The target is a bacterial protein containing a Nudix hydrolase domain. The site at issue combines a mostly nonpolar patch at the start of a helix with neighboring loops rich in charged side chains.

Target sequence: MNNGPISSYPFARRVPEGDTHERHVCEDCGWINYVNPKIVVGAVCTWEGKILLCKRAIEPRYGYWTVPAGFLEEGESTAEGAMRETMEEAGATIEIDALIGIYNIPRISQVHMMYRARMTSPDIYAGVESLDVKLVDWDEIPWDEIAFPSGVWALKHFRETKDLSAFQPFDNPEIDRHRGR

The starting design is a 73-residue minibinder: MRRKLSKEEQFYFYEGAEAFEVENPDGSEVYIYFYSDDDGLNFYTKDGTELDPDNPEDLELIRQVLRQRAERR

Structure prediction before any mutation:
């Protein structure tokens, strides 16, 4: 006898009256649980030209390096979220000065917004989701150990813009545009 | 038949994946990465091996993932 989640799962997928898409609909009351894309916010943060990296203490890609980033929460702006994630993951306080890029990953229904930021002090520490945090020179970035494409994109676009006071935000690099779908 | 993702594919596909710790038949624990897309539900081991729902042992792992995911939501 399987006493798995199906018997405790009150939702079915169907097209509700007046809609064009399948939704999760409560079988008991008809309430519709709309599922929306998620927003990831993060920042390429620097102190005296060095870049802040966090080593992941969580899955997926445990032990790989990232820039500080995480899901946007209700009640905060995207900039506030990027600052919060940076403090949570690396103990760093930052001032955001530009939007580097908006990266689209439709395959997983996510939008990633990556900011350029300067740290207000060199103080850092590993948060609970980080095994380690470090400030590295550009040529010390461990490219083969960066967890995800969006982190690589943000770092490279940061490099292109580090000396610019104004620029248009980037989107997915042309060569990678279809791989992230 | 089981597919295994290349390292490049893992780099691209694991962004946004959820990870679940589940139990093999012998009692050992394993992480399964999960994501949904336009083609359906996708389940992989950390090394990129796709779970096959037609294999009974893999199907049990899939059921554990879906059960845990439902409990998180």
């Amino acid at each position: 006898m399987n006493n798995g989640p199906i018997s405790s799962y009150p939702f079915a997928r169907r097209v509700p009256e007046g809609d064009t898409h399948e939704r999760h609909v409560c079988e008991d009351c008809g309430w519709i649980n709309y599922v929306n894309p998620k927003i990831v916010v993060g920042a390429v943060c620097t102190w005296e030209g060095k870049i802040l990296l966090c080593k992941r203490a969580i899955e997926p890609r445990y032990g790989y390096w990232t820039v500080p980033a995480g899901f946007l929460e209700e009640g905060e702006s995207t900039a506030e979220g990027a600052m919060r994630e940076t403090m949570e993951e690396a103990g760093a306080t930052i001032e955001i000065d530009a939007l580097i890029g908006i990266y689209n990953i439709p395959r997983i229904s996510q939008v990633h917004m990556m900011y350029r930021a300067r740290m207000t002090s060199p103080d850092i520490y590993a948060g609970v989701e980080s095994l380690d945090v470090k400030l590295v020179d550009w040529d010390e970035i461990p490219w083969d150990e960066i967890a995800f494409p969006s982190g690589v994109w943000a770092l490279k676009h940061f490099r292109e813009t580090k000396d610019l006071s104004a620029f248009q935000p980037f989107d997915n690099p042309e060569i990678d545009r279809h791989r992230g779908r | 038949m089981r597919r295994k993702l290349s390292k490049e594919e893992q780099f691209y596909f694991y962004e946004g994946a959820e990870a679940f710790e589940v139990e093999n038949p012998d009692g050992s624990e394993v992480y399964i990465y999960f994501y949904s897309d336009d083609d359906g539900l996708n389940f992989y081991t950390k090394d990129g091996t796709e779970l096959d729902p037609d294999n009974p042992e893999d199907l049990e792992l899939i059921r554990q993932v879906l059960r845990q995911r439902a409990e998180r939501r």

The binder's first helix and the loop after it lie against target residues A147 to V152 and reach R107, D176 and R179, while its strands face the target loop containing E59, P60 and R61. Nothing here has been assayed, and all structures and binding effects are a model's predictions. Each mutant is built from and compared with the parent, meaning the best design so far. Mutated positions always belong to the binder.

The first mutant is E15->K/R73->K. E15 lies against target I105, H112, F148 and P149 and hydrogen-bonds to S150, while R73 has no lasting contact. The mutant is predicted to bind far worse, and no reliable pose emerges. The charge reversal is the likelier cause, since a carboxylate suits the start of a helix, where S150 sits, and lysine cannot accept hydrogen bonds in its place.

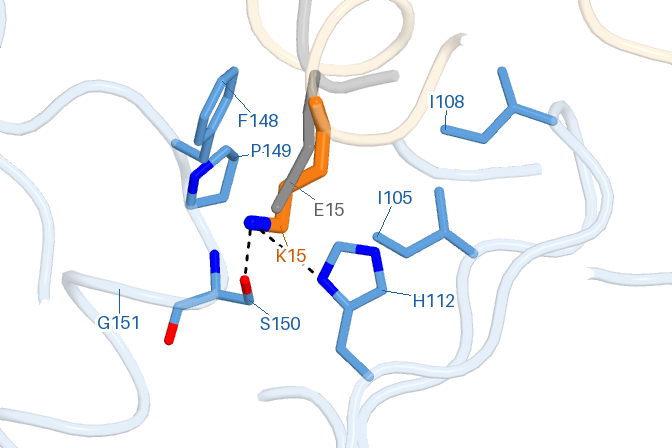
E15->K near target H112, F148, P149 and S150, with the old side chain gray, the new one orange and target residues blue. Throughout, dashed lines are the polar contacts of just the one model drawn; the text counts only contacts that most of the models share.

E8->W/F11->V changes a glutamate that forms a salt bridge with target R179 and a phenylalanine that rests on A147, F148, P149 and V152. The pair is expected to hurt badly. The binder can no longer be placed with confidence. Tryptophan cannot keep the salt bridge and valine may be too short for the patch, so either could be responsible.

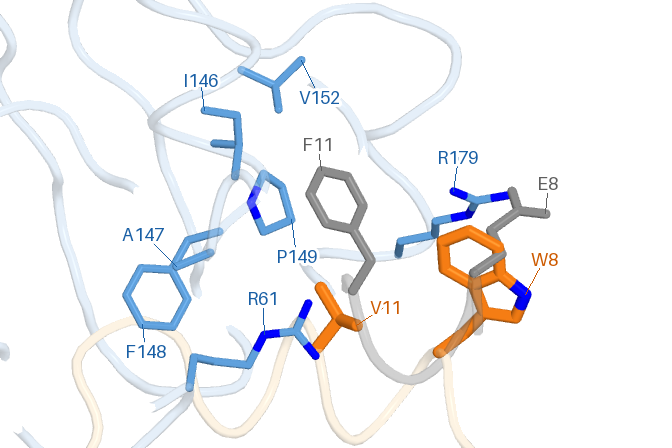
F11->V and E8->W with target A147, F148, P149, V152 and R179.

In Y12->S/Y31->H, the first tyrosine covers target P149, D176 and R179, hydrogen-bonding to D176 and, through its backbone, to R107. The second leans on target E59. Predicted binding is worse, and the pose is uncertain. Serine retains a hydroxyl but lacks the ring's reach and surface, a plausible loss that cannot be separated from the effect of H31.

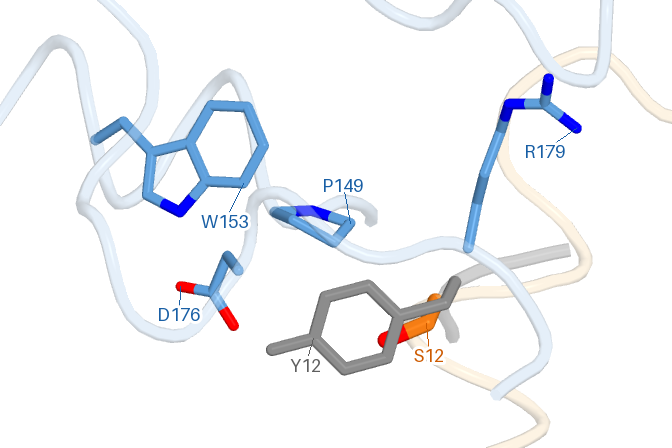
Y12->S with target P149, W153, D176 and R179.

Y12->K/K46->N replaces the same tyrosine along with a lysine that forms a salt bridge to target E59. This mutant is predicted to bind much worse, again without a dependable pose. Lysine at 12 would bring positive charge near target R179 and offer P149 no flat face, and asparagine at 46 gives up the ion pair.

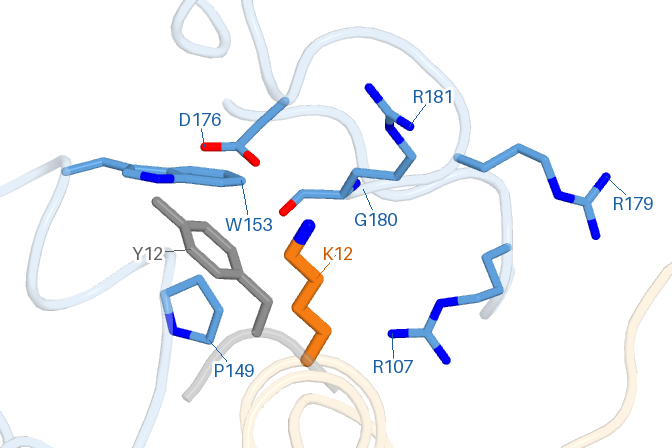
Y12->K among target R107, P149, D176 and R179.

Y14->F/Y31->W alters the rings that touch target R61 and E59, respectively. The combination is expected to help, and it becomes the parent. Each new ring keeps its partner, but the pose shifts and binder E15 loses touch with target H112. The contacts offer no clear account of the gain, though the rings may seat the binder more comfortably against this loop.

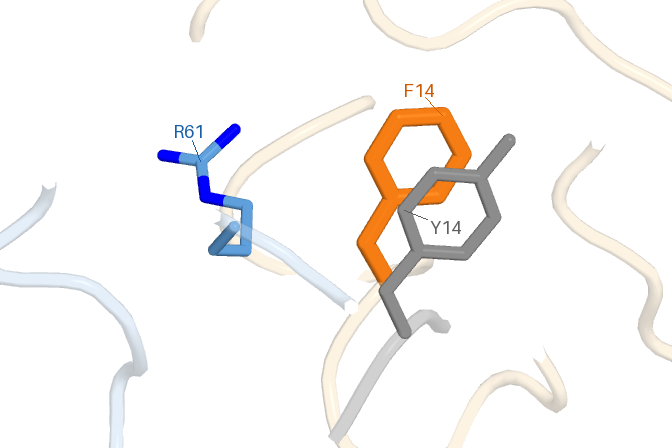
Y14->F beside target R61.

Y12->F/A19->V removes the hydroxyl that bonds to target D176 and enlarges an alanine resting on target E59. Binding is predicted to be far worse. F12 keeps the tyrosine's packing and adds target G180, but the bond to D176 is gone. V19 reaches target P60, and binder Y33 loses its hydrogen bond to the backbone of target R61. The missing hydroxyl, crowding by valine, or both may be at work.

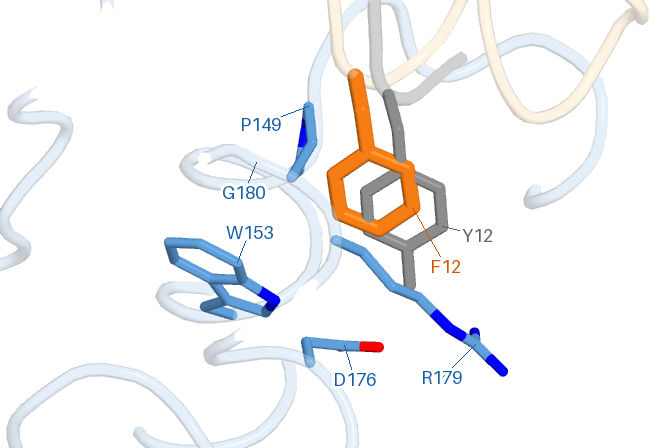
Y12->F with target P149, D176, R179 and G180.

F11->Y/E15->A/Y35->R changes the ring on the nonpolar patch, the glutamate bonded to target S150, and a tyrosine that only grazes target R107. Together they are expected to hurt severely, and no trustworthy pose results. Alanine cannot supply the side-chain bond to S150, and R35 may repel R107, but the mutations' shares are unknown.

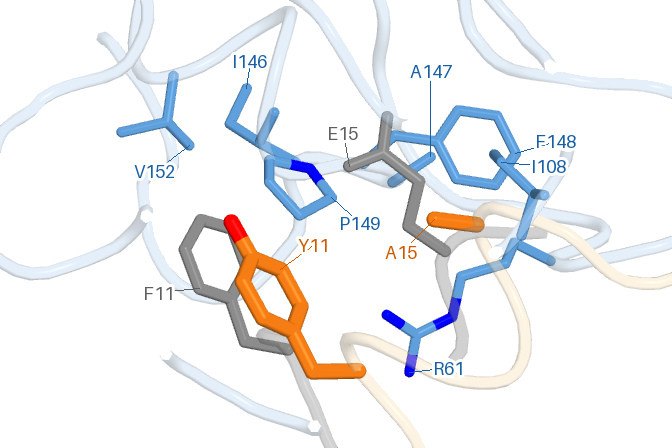
F11->Y and E15->A with target I108, A147, F148, P149 and V152.

F11->Y/Y33->N pairs the same change on the patch with replacement of a tyrosine that lies over target E59 and P60 and hydrogen-bonds to E59 and the R61 backbone. It is predicted to bind worse. Y11 no longer touches target V152, and N33 merely brushes P60. Binder F14 leaves target R61, binder D37 meets target R107, and binder E15 trades its backbone bond to R107 for contacts with H112 and the S150 backbone. A looser hold on the E59 loop probably contributes.

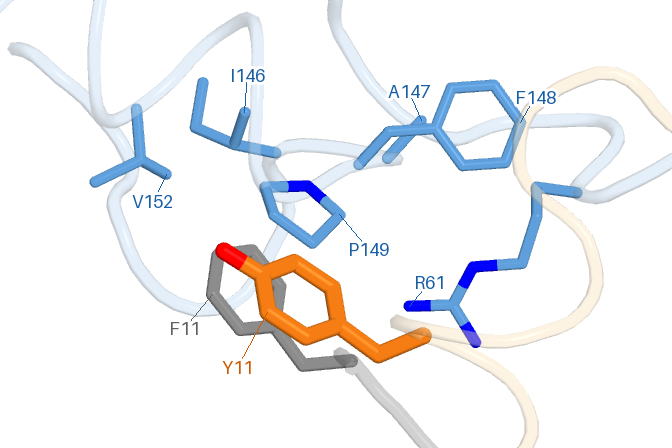
F11->Y with target A147, F148, P149 and V152.

Y12->W/R73->Q changes the tyrosine on target P149, D176 and R179, and the terminal arginine, which in this parent skims target I6. The mutant is predicted to bind better and is carried forward. W12 gives up the hydrogen bond to D176 but keeps the other contacts and extends to target W153, while the backbone of Q73 bonds to target S7. The broader ring may compensate for the lost bond, although the gain could come from either mutation.

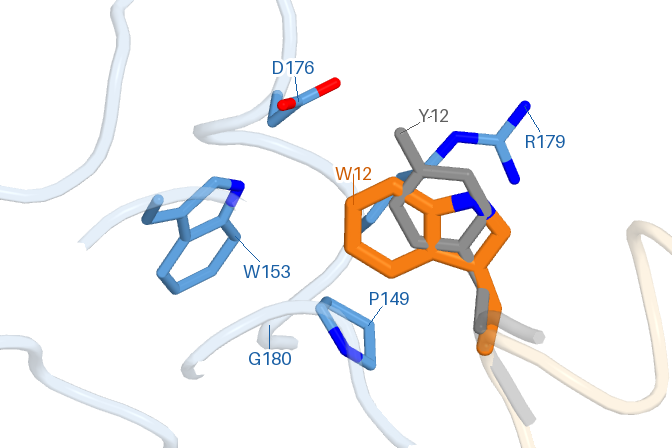
Y12->W with target P149, W153, D176 and R179.

W12->Y/E15->Q/W31->Y restores the tyrosines at positions touching target P149 and E59, and neutralizes the glutamate bonded to target S150. The set is expected to hurt. Y12 regains the D176 bond but leaves W153 and R179, and Y31 stays on E59. Q15 still bonds to S150 and adds contacts with target I105 and R107. The lost charge may matter despite these contacts, but the reversions cloud the comparison.

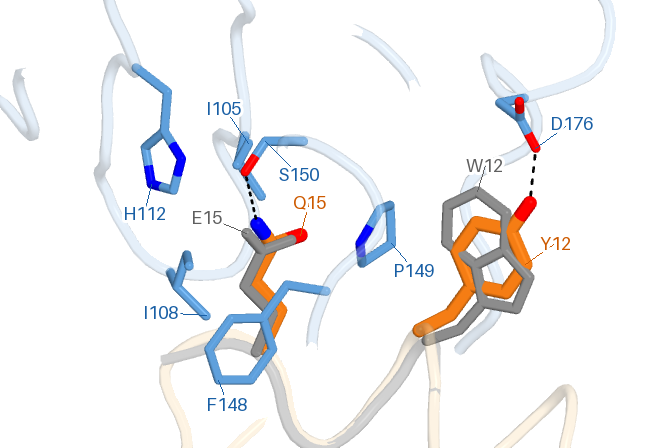
E15->Q and W12->Y with target I105, F148, P149, S150 and D176.

F11->W/W12->Y/Q73->Y changes both neighboring rings on target P149 and the terminal residue bonded to target S7. Predicted binding is much worse. W11 stays on the patch and hydrogen-bonds to the backbone of target I146 and A147, and Y12 bonds to D176. However, Y73 has no persistent partner and binder F14 comes off target R61. The bulkier ring at 11 may nudge the helix out of place.

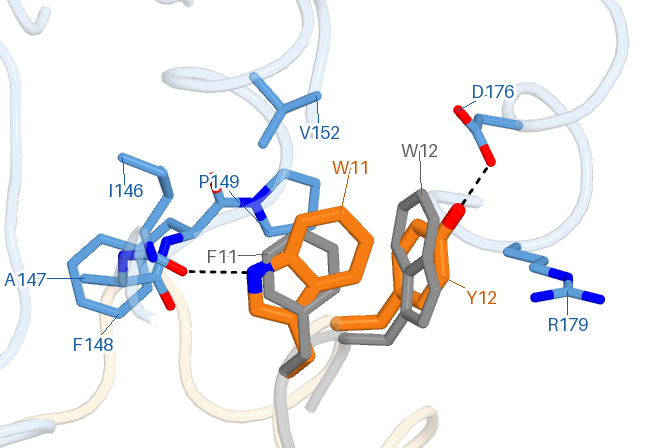
F11->W and W12->Y with target I146, A147, F148, P149, D176 and R179.

In Q10->L/E15->Q/Q73->R, the old residues graze target R61, bond to S150 and bond to S7, respectively. This mutant is predicted to bind far worse. L10 remains marginal, R73 loses the S7 contact, and Q15 keeps the S150 bond while adding target I105 and H112. Both mutants carrying Q15 fare worse than their parent, which suggests that the negative charge matters beyond the hydrogen bond.

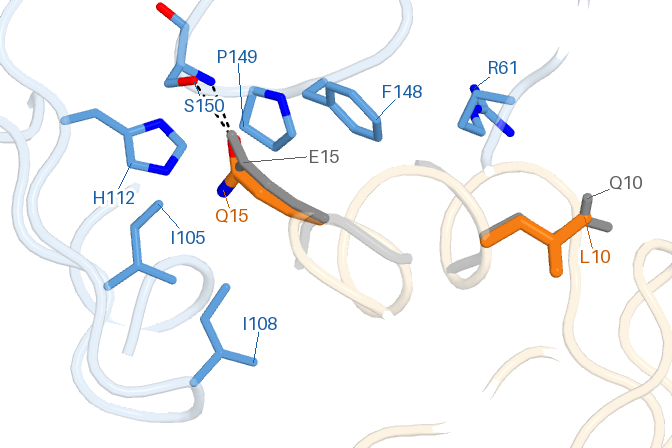
E15->Q and Q10->L with target R61, I105, H112, P149 and S150.

F13->Y/L41->E/A70->R involves a ring that now just brushes target R107 and two residues with no regular target contact. These mutations are expected to help, and the mutant takes over as parent. Y13 touches R107 just as lightly, and E41 and R70 stay clear of the target. The contacts do not explain the improvement, which might arise within the binder's own fold.

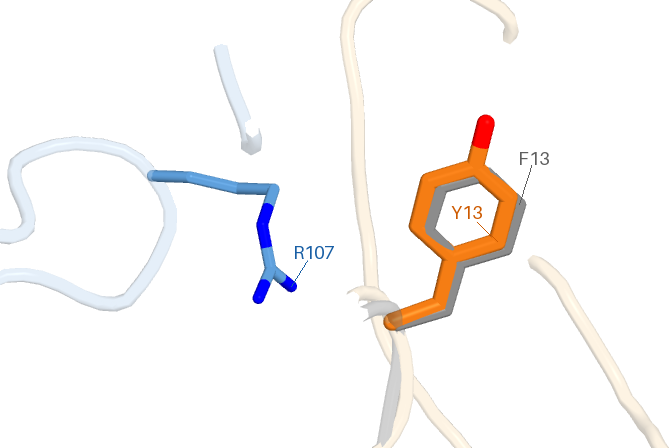
F13->Y near target R107.

R3->K/K46->R swaps basic residues at a position off the interface and at the salt bridge to target E59. Predicted binding is essentially unchanged, so the parent stays. K3 finds no partner, and R46 keeps the bridge while leaning on target Y62. Either positive side chain appears to serve at 46.

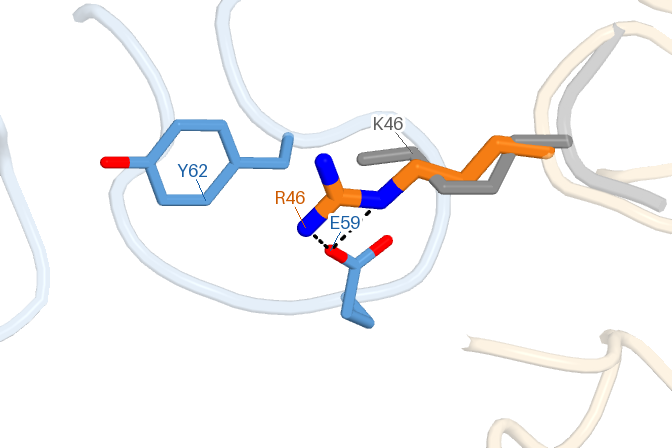
K46->R with target E59 and Y62.

W12->Y/E60->D changes the ring that reaches target W153 and a binder glutamate with no lasting target contact. The mutant is predicted to bind about as well as the parent, which is retained. Y12 exchanges the W153 contact for the D176 hydrogen bond, and D60 remains uninvolved. The exchange looks even, so the earlier losses involving W12->Y probably owe more to the accompanying mutations.

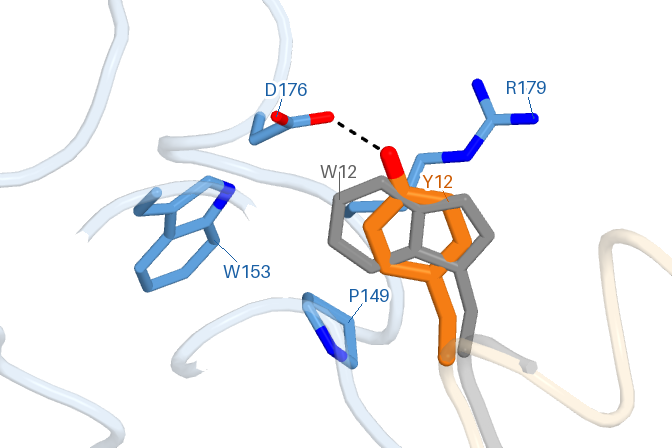
W12->Y with target P149, W153, D176 and R179.

F11->L/W12->Y/K46->R alters both rings on target P149 and the lysine paired with target E59. It is expected neither to help nor to hurt, and is not carried forward. L11 loses target A147 but still covers F148, P149 and V152, while Y12 and R46 make the contacts just described. Binder E15 loses its S150 bond and settles against target I105 and I108. Leucine seems large enough for the patch, and the S150 bond appears dispensable when the glutamate remains.

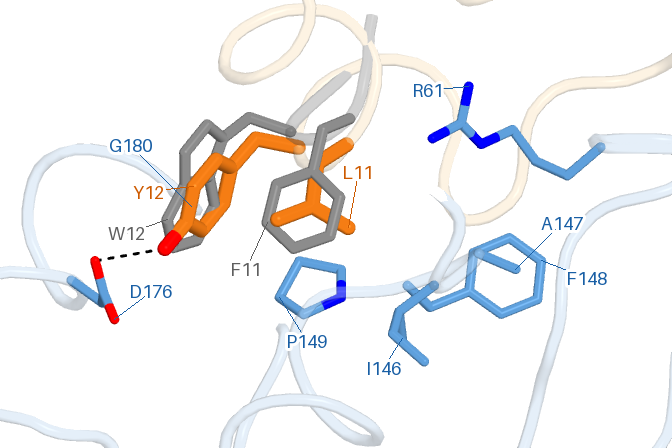
W12->Y and F11->L with target A147, F148, P149 and D176.

E21->L/N55->D changes two residues that do not regularly meet the target. Predicted binding stays about the same, and the parent is kept. Neither replacement gains a contact, which fits their place outside the interface.

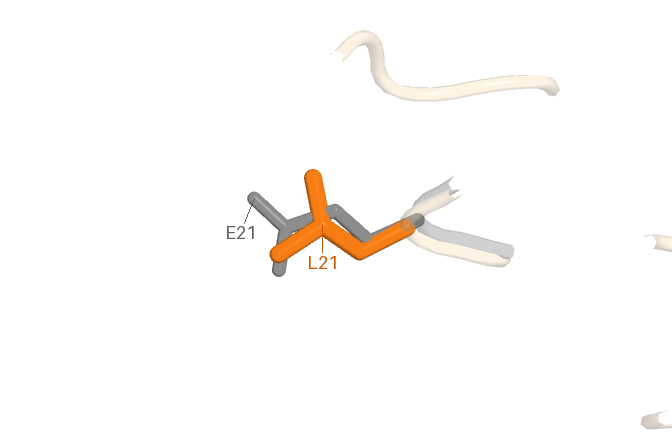
E21->L, with no target residue near enough to be drawn.

The best design overall carries Y12->W/F13->Y/Y14->F/Y31->W/L41->E/A70->R/R73->Q. It has a confidently modelled interface and is predicted to bind far better than the starting design.

Final sequence: MRRKLSKEEQFWYFEGAEAFEVENPDGSEVWIYFYSDDDGENFYTKDGTELDPDNPEDLELIRQVLRQRRERQ

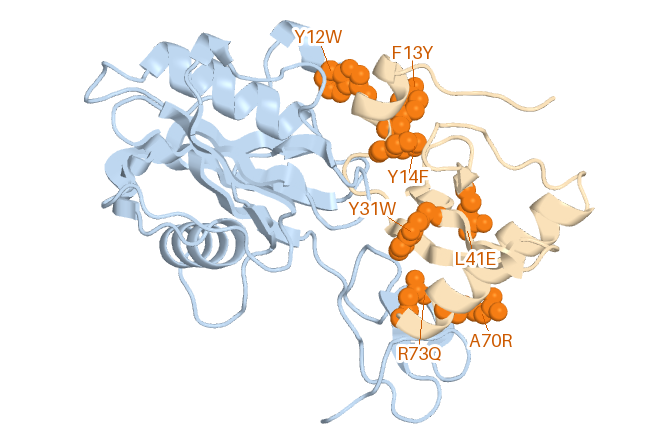
The final complex, with the target pale blue, the binder pale orange and side chains that differ from the start shown as orange spheres.

The predictions favor a binder that grips the target's P149 patch through positions 11, 12 and 15. Position 11 suits a medium-sized nonpolar side chain, phenylalanine or leucine, whereas mutants with valine, tyrosine or tryptophan there fare worse. Position 12 suits a large ring that either reaches target W153, as tryptophan does, or bonds to D176, as tyrosine does. Mutants with serine, lysine or phenylalanine at 12 lose ground. Position 15 favors glutamate, and every mutant that neutralizes or reverses its charge is predicted to bind worse.

Around this core, the favored design keeps binder E8 paired with target R179 and holds the target's E59 loop with aromatic rings at 14 and 31, a small alanine at 19, a hydrogen-bonding tyrosine at 33, and a positive charge at 46, where lysine or arginine serves. Because every mutant combines mutations, these preferences are inferences. They argue against removing the interface charges, shortening Y33 or enlarging A19, and against assuming that added contacts mean better predicted binding.